# Fitting a helical minibinder to a DUF3828 domain-containing protein

The chemical problem at this site was to cover a largely greasy surface while leaving its polar groups with partners or access to water. The target, a DUF3828 domain-containing protein from Acinetobacter, presented aromatic and aliphatic side chains on helices and a loop, interspersed with amides and acids. The binder was a helical miniprotein of 87 residues.

Target sequence: MKLIIFICALFAVSNSFAESNPSFEDQYYRLLTKYIEAQTQGSDVYRYSDGSEVTNPADKIKIQAERDCKTWRANKAFTAHIVDNFKAYEASKDKPFFIKASKAEWTKDLKDLDDKLNNSENSCQ

Starting binder: LLELMKDVANGNFTEESRKELIKVRDEREKIYYDENASLADKLLANFVIFIIDVGLEIIEKDPESSKELRKELKLLVKKLPATLKAQ

In silico complex, binder last:
């Protein structure tokens, strides 16, 4: 019963025309969606078109590095939106899948992501 | 996972579907409790666990008992991929 109620609440938000601040929520879900997409790409097995496994170590390393960079960029975009709009994010605390944490904790995650993206060994530049 | 959830919503599932859902759920639960995981990862893990629990409930109930939940999951999968696919 609670799962159905949460699902209905999600649909109700998407159907609202009277939202006083719809840009935060629209962008929030858009960025969350891009982060989900980035993560699901990282679960695929590396295969050539004939079905054989990728055996070249440099090809595996390059493909995985590109996947990691995409995931970190999407995470950064999502996290930055929360930091930049923390009051609006905090006002949504009763929505499903909210993680209670301070702005400082979100900001630390943002800095850690920047460090990963700027590390020349990760080749995300 | 999204394709698997679509199959479950349409009543197209097997024992392998259940095993795969449980496997992914366990992986996400480990992330949720990983103190080194980013806050975005924990939020996403919780969201994925929620969707999987809906699917597992559908699989575990008889077709009549799960009828409303399958209908709601179909709507959710259609609405969420519009936002989740980020087309």
């Amino acid at each position: 019963m609670k799962l159905i109620i949460f699902i209905c609440a999600l649909f109700a938000v998407s159907n609202s025309f009277a939202e006083s601040n719809p840009s935060f929520e629209d962008q929030y879900y858009r960025l969350l969606t891009k982060y989900i997409e980035a993560q699901t790409q990282g679960s695929d097995v590396y295969r050539y078109s004939d079905g054989s496994e990728v055996t070249n170590p440099a090809d595996k390393i390059k493909i995985q590095a590109e996947r990691d960079c995409k995931t970190w960029r999407a995470n950064k975009a999502f996290t930055a939106h929360i930091v930049d709009n923390f009051k609006a994010y905090e006002a949504s605390k009763d929505k499903p899948f909210f993680i209670k944490a301070s702005k400082a904790e979100w900001t630390k995650d943002l800095k850690d992501l920047d460090d990963k993206l700027n590390n020349s060994e990760n080749s995300c530049q | 996972l999204l394709e698997l959830m679509k199959d479950v919503a349409n009543g197209n599932f097997t024992e392998e579907s259940r095993k795969e859902l449980i496997k992914v759920r366990d992986e996400r639960e480990k992330i949720y409790y990983d103190e080194n995981a980013s806050l975005a990862d924990k939020l996403l893990a919780n969201f994925v666990i929620f969707i999987i629990d809906v699917g597992l409930e559908i699989i575990e109930k008889d077709p009549e008992s799960s009828k409303e939940l399958r209908k709601e999951l179909k709507l959710l999968v259609k609405k969420l991929p519009a936002t989740l696919k980020a087309q």

Every structure and binding effect described here was computed, and none was measured. Each round was built on and compared with the reference, meaning the best design up to that point.

## Round 1: K85Y

The binder's Lys85, in helix 5, had no lasting contact with the target. With K85Y, the complex was predicted to be about as stable as before. The tyrosine found no partner either, so its ring probably had nothing to bury against. The starting design remained the reference.

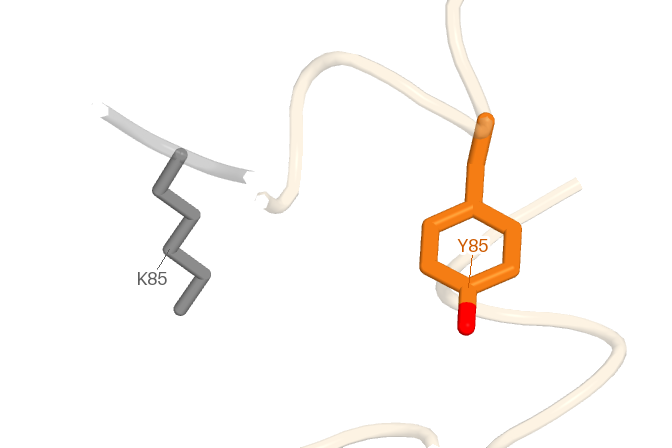
K85Y, with the old binder laid onto the new pose, the old side chain gray and the new one orange; target residues, blue in close-ups, are too distant to appear. Dashes in these pictures mark polar contacts in a single prediction; the description keeps to bonds found in a majority of the models.

## Round 2: L44V/N46S

In binder helix 3, Leu44 lay against the target's Tyr35, Ile36 and Gln39, while Asn46 had no regular partner. Predicted binding by L44V/N46S resembled that of the reference. Val44 kept the target's Tyr35 and Ile36, and Ser46 grazed its Pro96, suggesting that leucine's longer reach was dispensable. Neither change was kept.

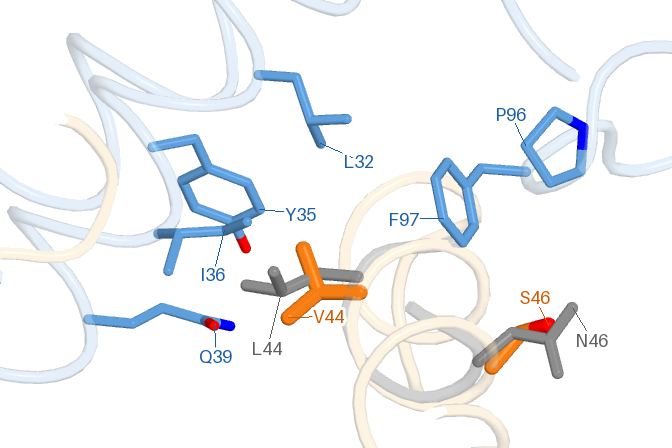
L44V/N46S with target Leu32, Tyr35, Ile36, Gln39, Pro96 and Phe97.

## Round 3: A40Y/D53G

Ala40 of binder helix 3 nestled against the target's Tyr35 and Phe78; Asp53, further along, made no consistent contact. The A40Y/D53G binder was a far weaker predicted hit than the reference and was dropped. It could not be placed reliably on the target. Tyrosine may have been too bulky, and glycine may have loosened the helix, but this pair could not separate those effects.

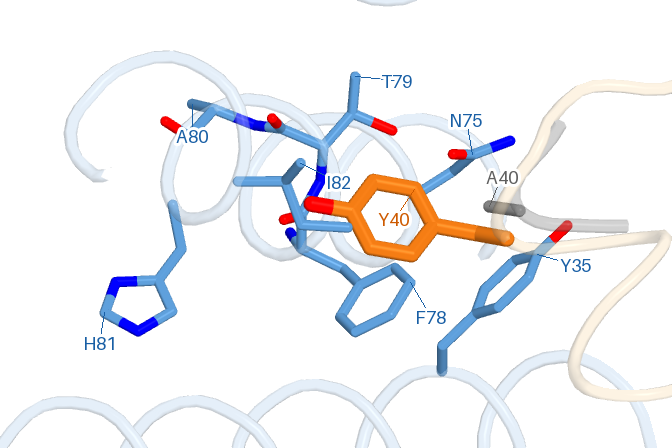
A40Y laid onto the earlier pose, with target residues including Tyr35, Asn75 and Phe78.

## Round 4: L39H

Leu39, opening binder helix 3, touched the target's Ala101, Glu105, Trp106 and Asp109, and its backbone hydrogen-bonded to that aspartate. Under L39H, the modelled interaction was essentially unaffected. Histidine preserved those contacts, reached target Ile99 and added a hydrogen bond to Asp109, while binder Thr83 met target Thr33. The cost of desolvating a polar ring may have cancelled the gains, and leucine stayed.

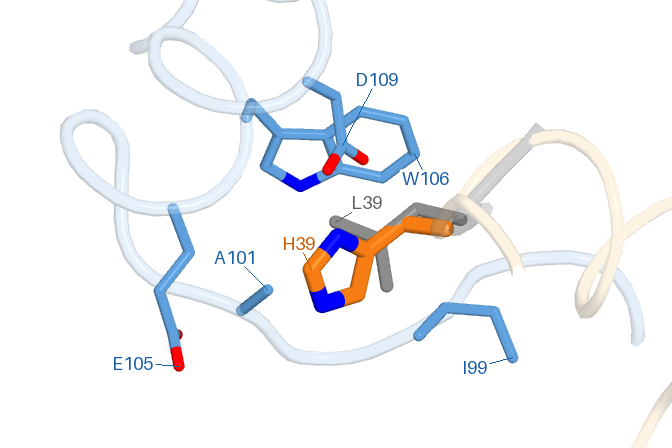
L39H with target Ile99, Ala101, Glu105, Trp106 and Asp109.

## Round 5: F47M/L84V

Phe47 in binder helix 3 rested on the target's Ile36 and Phe97, and Leu84 in helix 5 skimmed target Ile36 and Glu37. Once the binder acquired F47M/L84V, computed stability stayed about level, so the reference stood. Met47 held the same partners, Val84 settled against target Ile36, and binder Phe50 reached target Lys2. Position 47 apparently did not require an aromatic ring.

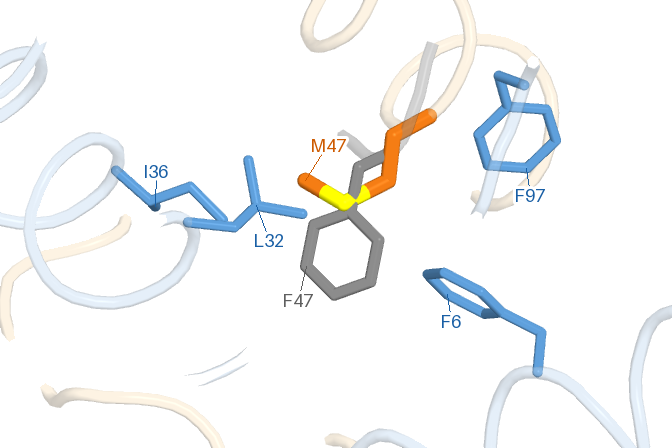
F47M with target Phe6, Leu32, Ile36 and Phe97.

## Round 6: D41T

Asp41 in binder helix 3 formed hydrogen bonds with the target's Tyr35 and Gln39. Predicted binding by D41T was close to that of the reference, which was retained. Threonine kept only the bond to Tyr35, implying that neither the negative charge nor the link to Gln39 was essential.

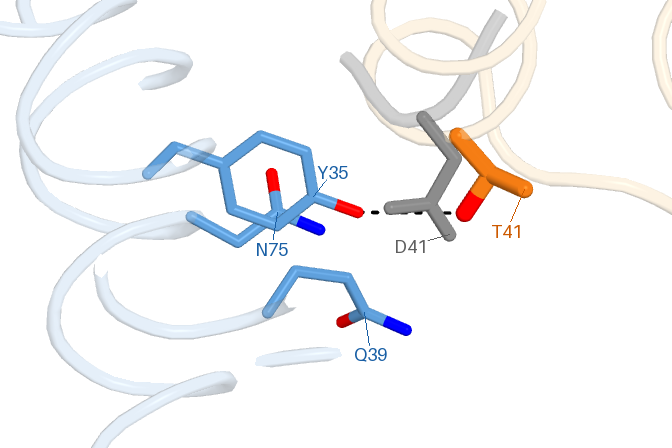
D41T with target Tyr35, Gln39 and Asn75.

## Round 7: A40F

Here the binder's Ala40, beside target Tyr35 and Phe78, was changed alone. A40F gave a weaker predicted hit than the reference and was discarded. No trustworthy bound arrangement emerged, so there were no new contacts to read. Taken with round 3, this suggested a space that accommodated a methyl group but not an aromatic ring.

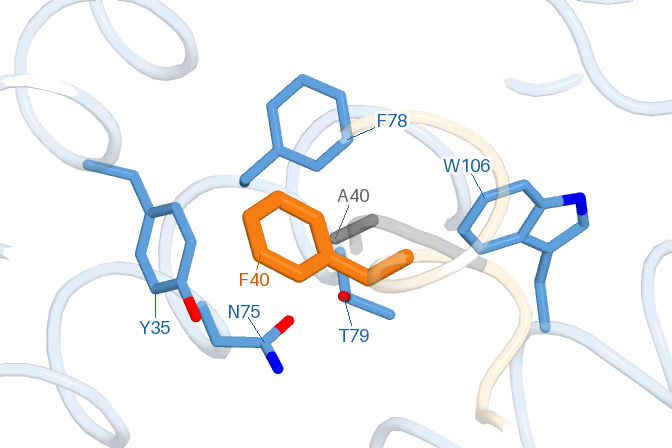
A40F with target Tyr35, Asn75, Phe78, Thr79 and Trp106.

## Round 8: N46T/L75Y

The binder's Asn46 lacked a stable partner, whereas Leu75 in helix 4 leaned on target Phe11. Under N46T/L75Y, the predicted interaction hardly moved, and neither change was adopted. Thr46 brushed the target's Phe97 and Ile99, Tyr75 made no lasting contact, and binder Leu43 lost target Leu32. The contact with Phe11 seemed to be worth little.

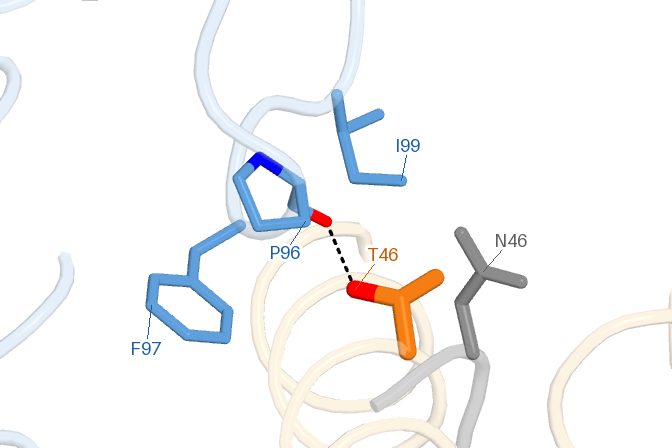
N46T with target Pro96, Phe97 and Ile99.

## Round 9: R28K/A86L

Arg28 in binder helix 2 only just reached target Gln39, and Ala86 in helix 5 had no regular contact. With R28K/A86L, the complex was expected to be about as stable as the reference, which stayed. Neither new side chain engaged the target, probably because both lay outside the main binding face.

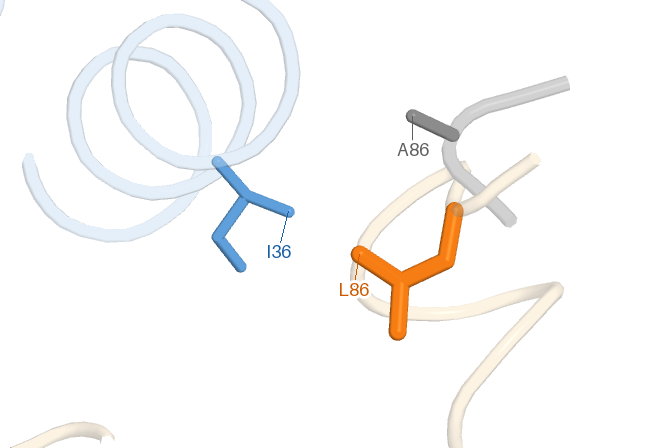
A86L with target Ile36, the old binder laid onto the new pose.

## Round 10: S38Q/K85N

Ser38, in the binder loop before helix 3, hydrogen-bonded to target Asn75; binder Lys85 was unengaged. Computed binding by S38Q/K85N roughly matched that of the reference, and the pair was set aside. Gln38 kept that bond, added one to the backbone of target Asp109, and lay against Asp109 and Leu113, while binder Asn85 stayed free. Ordering a flexible glutamine may have cost what its contacts earned.

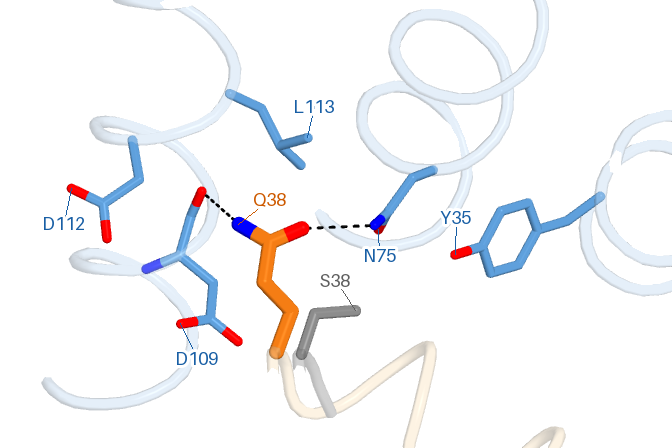
S38Q with target Tyr35, Asn75, Asp109, Asp112 and Leu113.

## Round 11: L43M/L69H

Leu43 in binder helix 3 sat among the target's Leu32, Phe78, Phe97 and Ile99, and Leu69 in helix 4 touched target Ile4. The L43M/L69H binder was a comparable predicted hit and did not replace the reference. The pose shifted, with Met43 exchanging target Leu32 for Phe98 and Trp106, and His69 holding no partner. Methionine's flexibility plausibly let it adapt to this hydrophobic cluster.

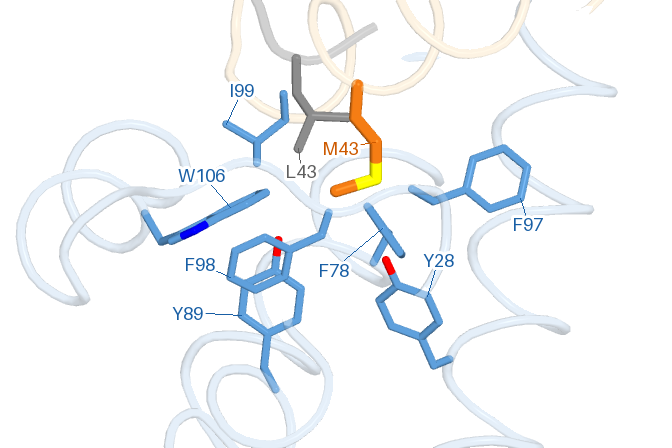
L43M with target residues including Phe78, Phe97, Phe98, Ile99 and Trp106.

## Round 12: L76M

Leu76 in binder helix 4 contacted target Phe11. Under L76M, the modelled interaction was neither clearly favoured nor disfavoured, so leucine remained. Methionine let the contact lapse, another hint that this patch contributed little.

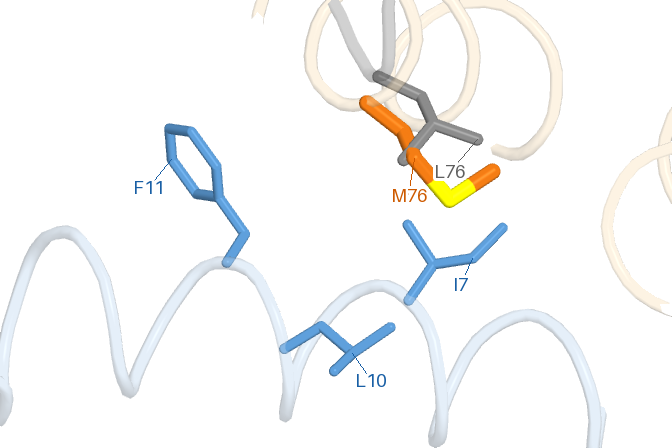
L76M with target Ile7, Leu10 and Phe11.

## Round 13: T83Q

Thr83 in binder helix 5 had no persistent partner. With T83Q in place, the predicted stability of the complex was much as before, and the change was not kept. Glutamine hydrogen-bonded to target Thr33, but that bond may simply have replaced similar ones to water.

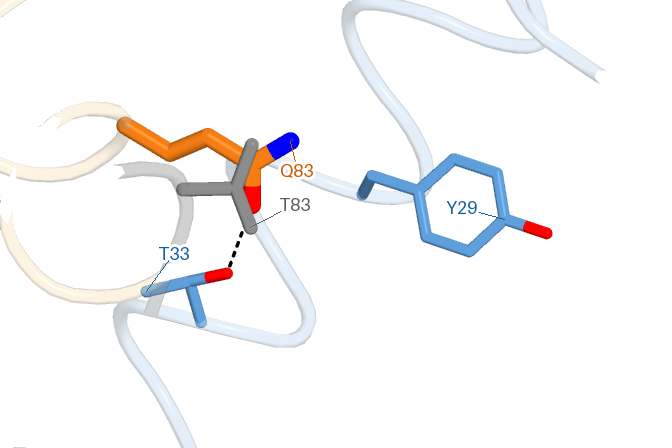
T83Q with target Tyr29 and Thr33.

## Round 14: L80F

Leu80, in the loop between binder helices 4 and 5, made no sustained contact with the target. Predicted binding by L80F surpassed that of the reference, and this variant became the new reference. Phe80 had no firm target contact either, although binder Thr83 now met target Ile36. The contacts did not clearly explain the gain; the larger ring may have repositioned the loop and the following helix.

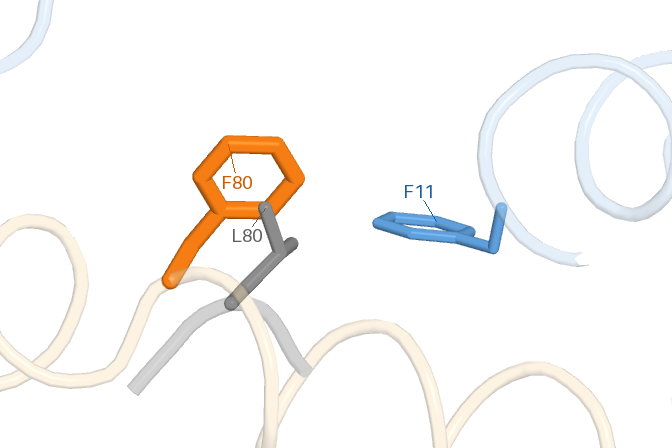
L80F with target Phe11, the old binder laid onto the new pose.

## Round 15: E57S

In the L80F reference, Glu57 of binder helix 3 made only glancing contact with target Leu3. Adding E57S gave a comparable predicted hit, so glutamate stayed. Serine had no steady partner. Binder Asn46 gained a hydrogen bond to the backbone of target Phe98, binder Phe47 reached target Pro96, and binder Leu69 left target Ile4. These adjustments were apparently minor or offsetting.

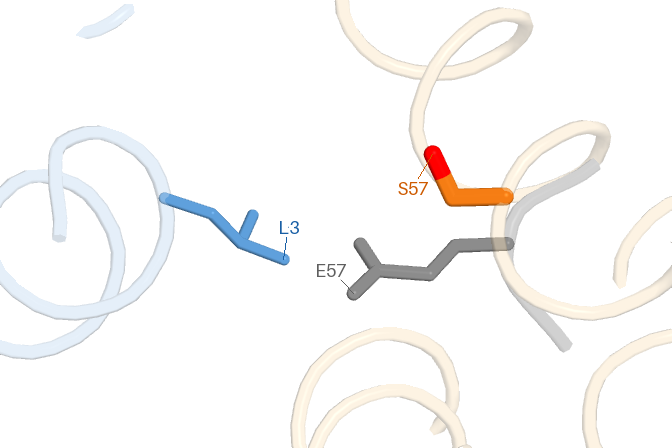
E57S with target Leu3.

## Round 16: L44V/F47A

In the current reference, binder Leu44 touched target Ile36, and binder Phe47 touched target Phe97. Under L44V/F47A, interaction with the target was predicted to be favoured, and both changes joined L80F in the reference.

The smaller side chains kept those partners. The binder's Leu43 gained target Phe98, its Asn46 bonded to that residue's backbone, and its Phe80 reached target Phe97. Meanwhile, binder Phe50 lost target Leu3 and Ile7, and binder Leu69 lost target Ile4. Less bulk may have seated helix 3 better against the target loop, though neither change was tested alone.

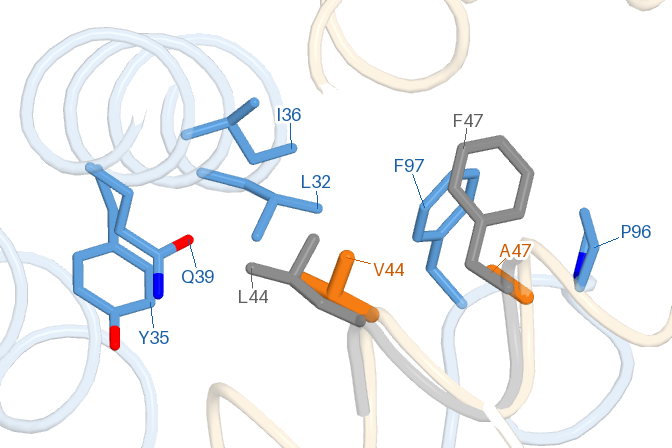
L44V/F47A with target Leu32, Tyr35, Ile36, Gln39, Pro96 and Phe97.

## Round 17: S38V

By now the binder's Ser38 only skimmed the target's Tyr35, Asn75 and Asp109. With S38V, the complex was computed to be about equally stable, leaving the reference unchanged. Valine made the same faint contacts, so the hydroxyl probably mattered little in this pose.

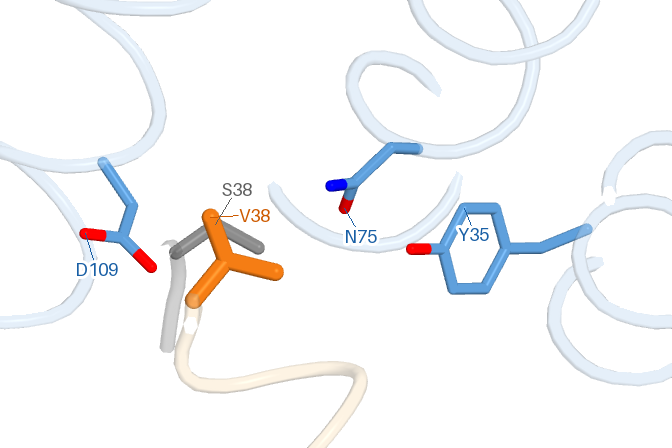
S38V with target Tyr35, Asn75 and Asp109.

## Round 18: S38K/L43W

Binder Ser38 had those same light contacts, while binder Leu43 was surrounded by the target's Leu32, Phe78, Phe97, Phe98, Ile99 and Trp106. Predicted binding by S38K/L43W trailed that of the reference by a wide margin, and the pair was rejected.

Lys38 lay along target Asp109 and Leu113 and formed a salt bridge with Asp112. Trp43 touched target Leu32, Phe97 and Ile99, and hydrogen-bonded to Tyr28 and the Phe97 backbone. However, the pose shifted. Binder Asn46 and Phe50 moved onto target Phe97, giving up the Phe98 backbone bond and the Pro96 contact respectively, and binder Phe80 lost target Tyr29. The bulky indole may have wedged the helix out of position, although the lysine could also have contributed.

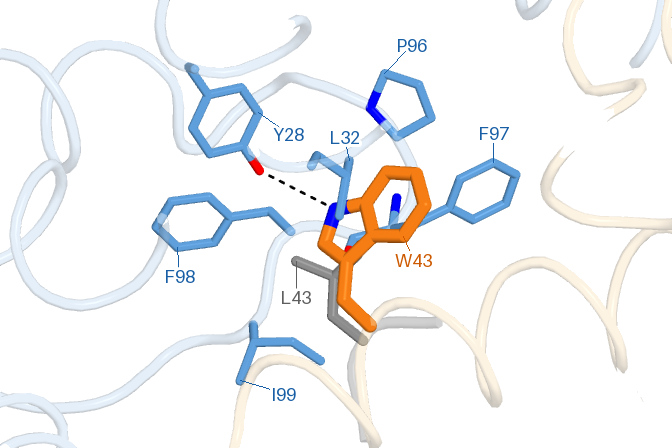
L43W with target Tyr28, Leu32 and Pro96 through Ile99, the old binder laid onto the new pose.

## Round 19: L43T

The binder's Leu43, still within the target cluster that included Leu32, Phe78 and Phe97, was now changed alone. The L43T binder was a far stronger predicted hit than the reference and replaced it.

Thr43 kept only target Leu32 and Phe78, and the pose shifted. Binder Val44 gained target Tyr35, binder Asn46 gained target Ile99, and binder Phe50 gained target Phe97, while binder Thr83 left target Ile36 and Phe97. A shorter side chain probably let its neighbours settle more snugly, consistent with the lack of benefit in the methionine variant and the loss in the tryptophan variant.

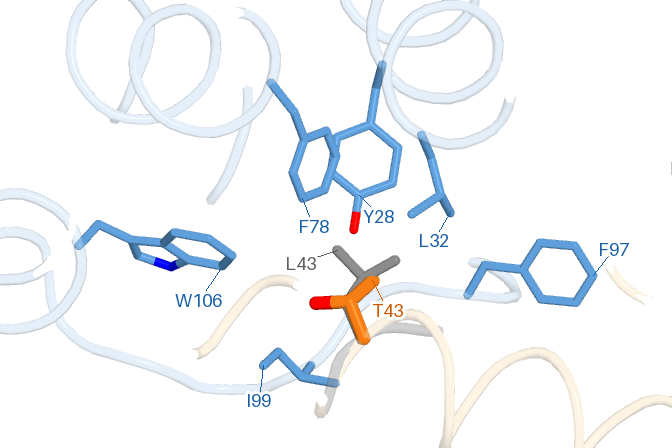
L43T with target Tyr28, Leu32, Phe78, Phe97, Ile99 and Trp106, the old binder laid onto the new pose.

## What this target wanted from a binder

The best design overall carried L43T/L44V/F47A/L80F. Its predicted binding was far better than that of the start, and its interface was modelled with confidence.

Final binder: LLELMKDVANGNFTEESRKELIKVRDEREKIYYDENASLADKTVANAVIFIIDVGLEIIEKDPESSKELRKELKLLVKKFPATLKAQ

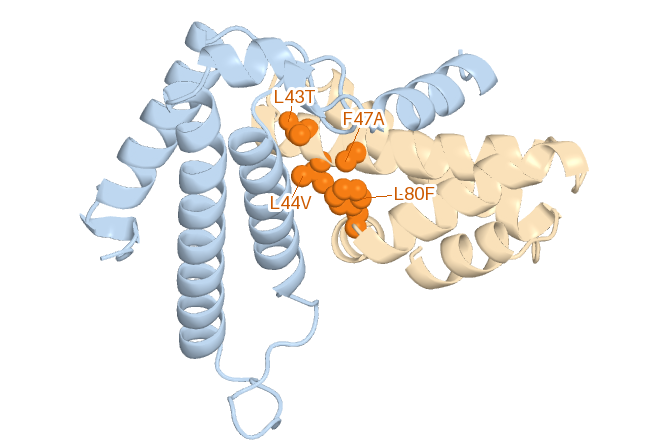
The whole final complex, with the target pale blue, the binder pale orange and the side chains that differ from the start as orange spheres.

The predictions favoured an interface carried by binder helix 3. At one end, Leu39 covered the target's Ile99, Ala101, Glu105, Trp106 and Asp109, and Asp41 hydrogen-bonded to target Tyr35 and Gln39. Histidine at 39 and threonine at 41 were each tolerated. Further along, binder Asn46 bonded to the backbone of target Phe98. The binder's hydrophobic Phe50, Ile51 and Phe80 gathered around target Phe97, with Phe50 also reaching target Phe6 and Pro96, and Phe80 reaching target Tyr29.

In the middle of this face, the predictions favoured compact side chains: alanine at 40 against target Tyr35 and Phe78, threonine at 43 against target Leu32 and Phe78, and the pairing of valine at 44 and alanine at 47 against target Tyr35, Ile36 and Phe97. They argued against aromatic rings at binder position 40 and, less certainly, tryptophan at 43. Extra polar contacts at the rim brought no predicted gain, so the favoured recipe was a low-profile central helix with larger hydrophobic groups on its flanks.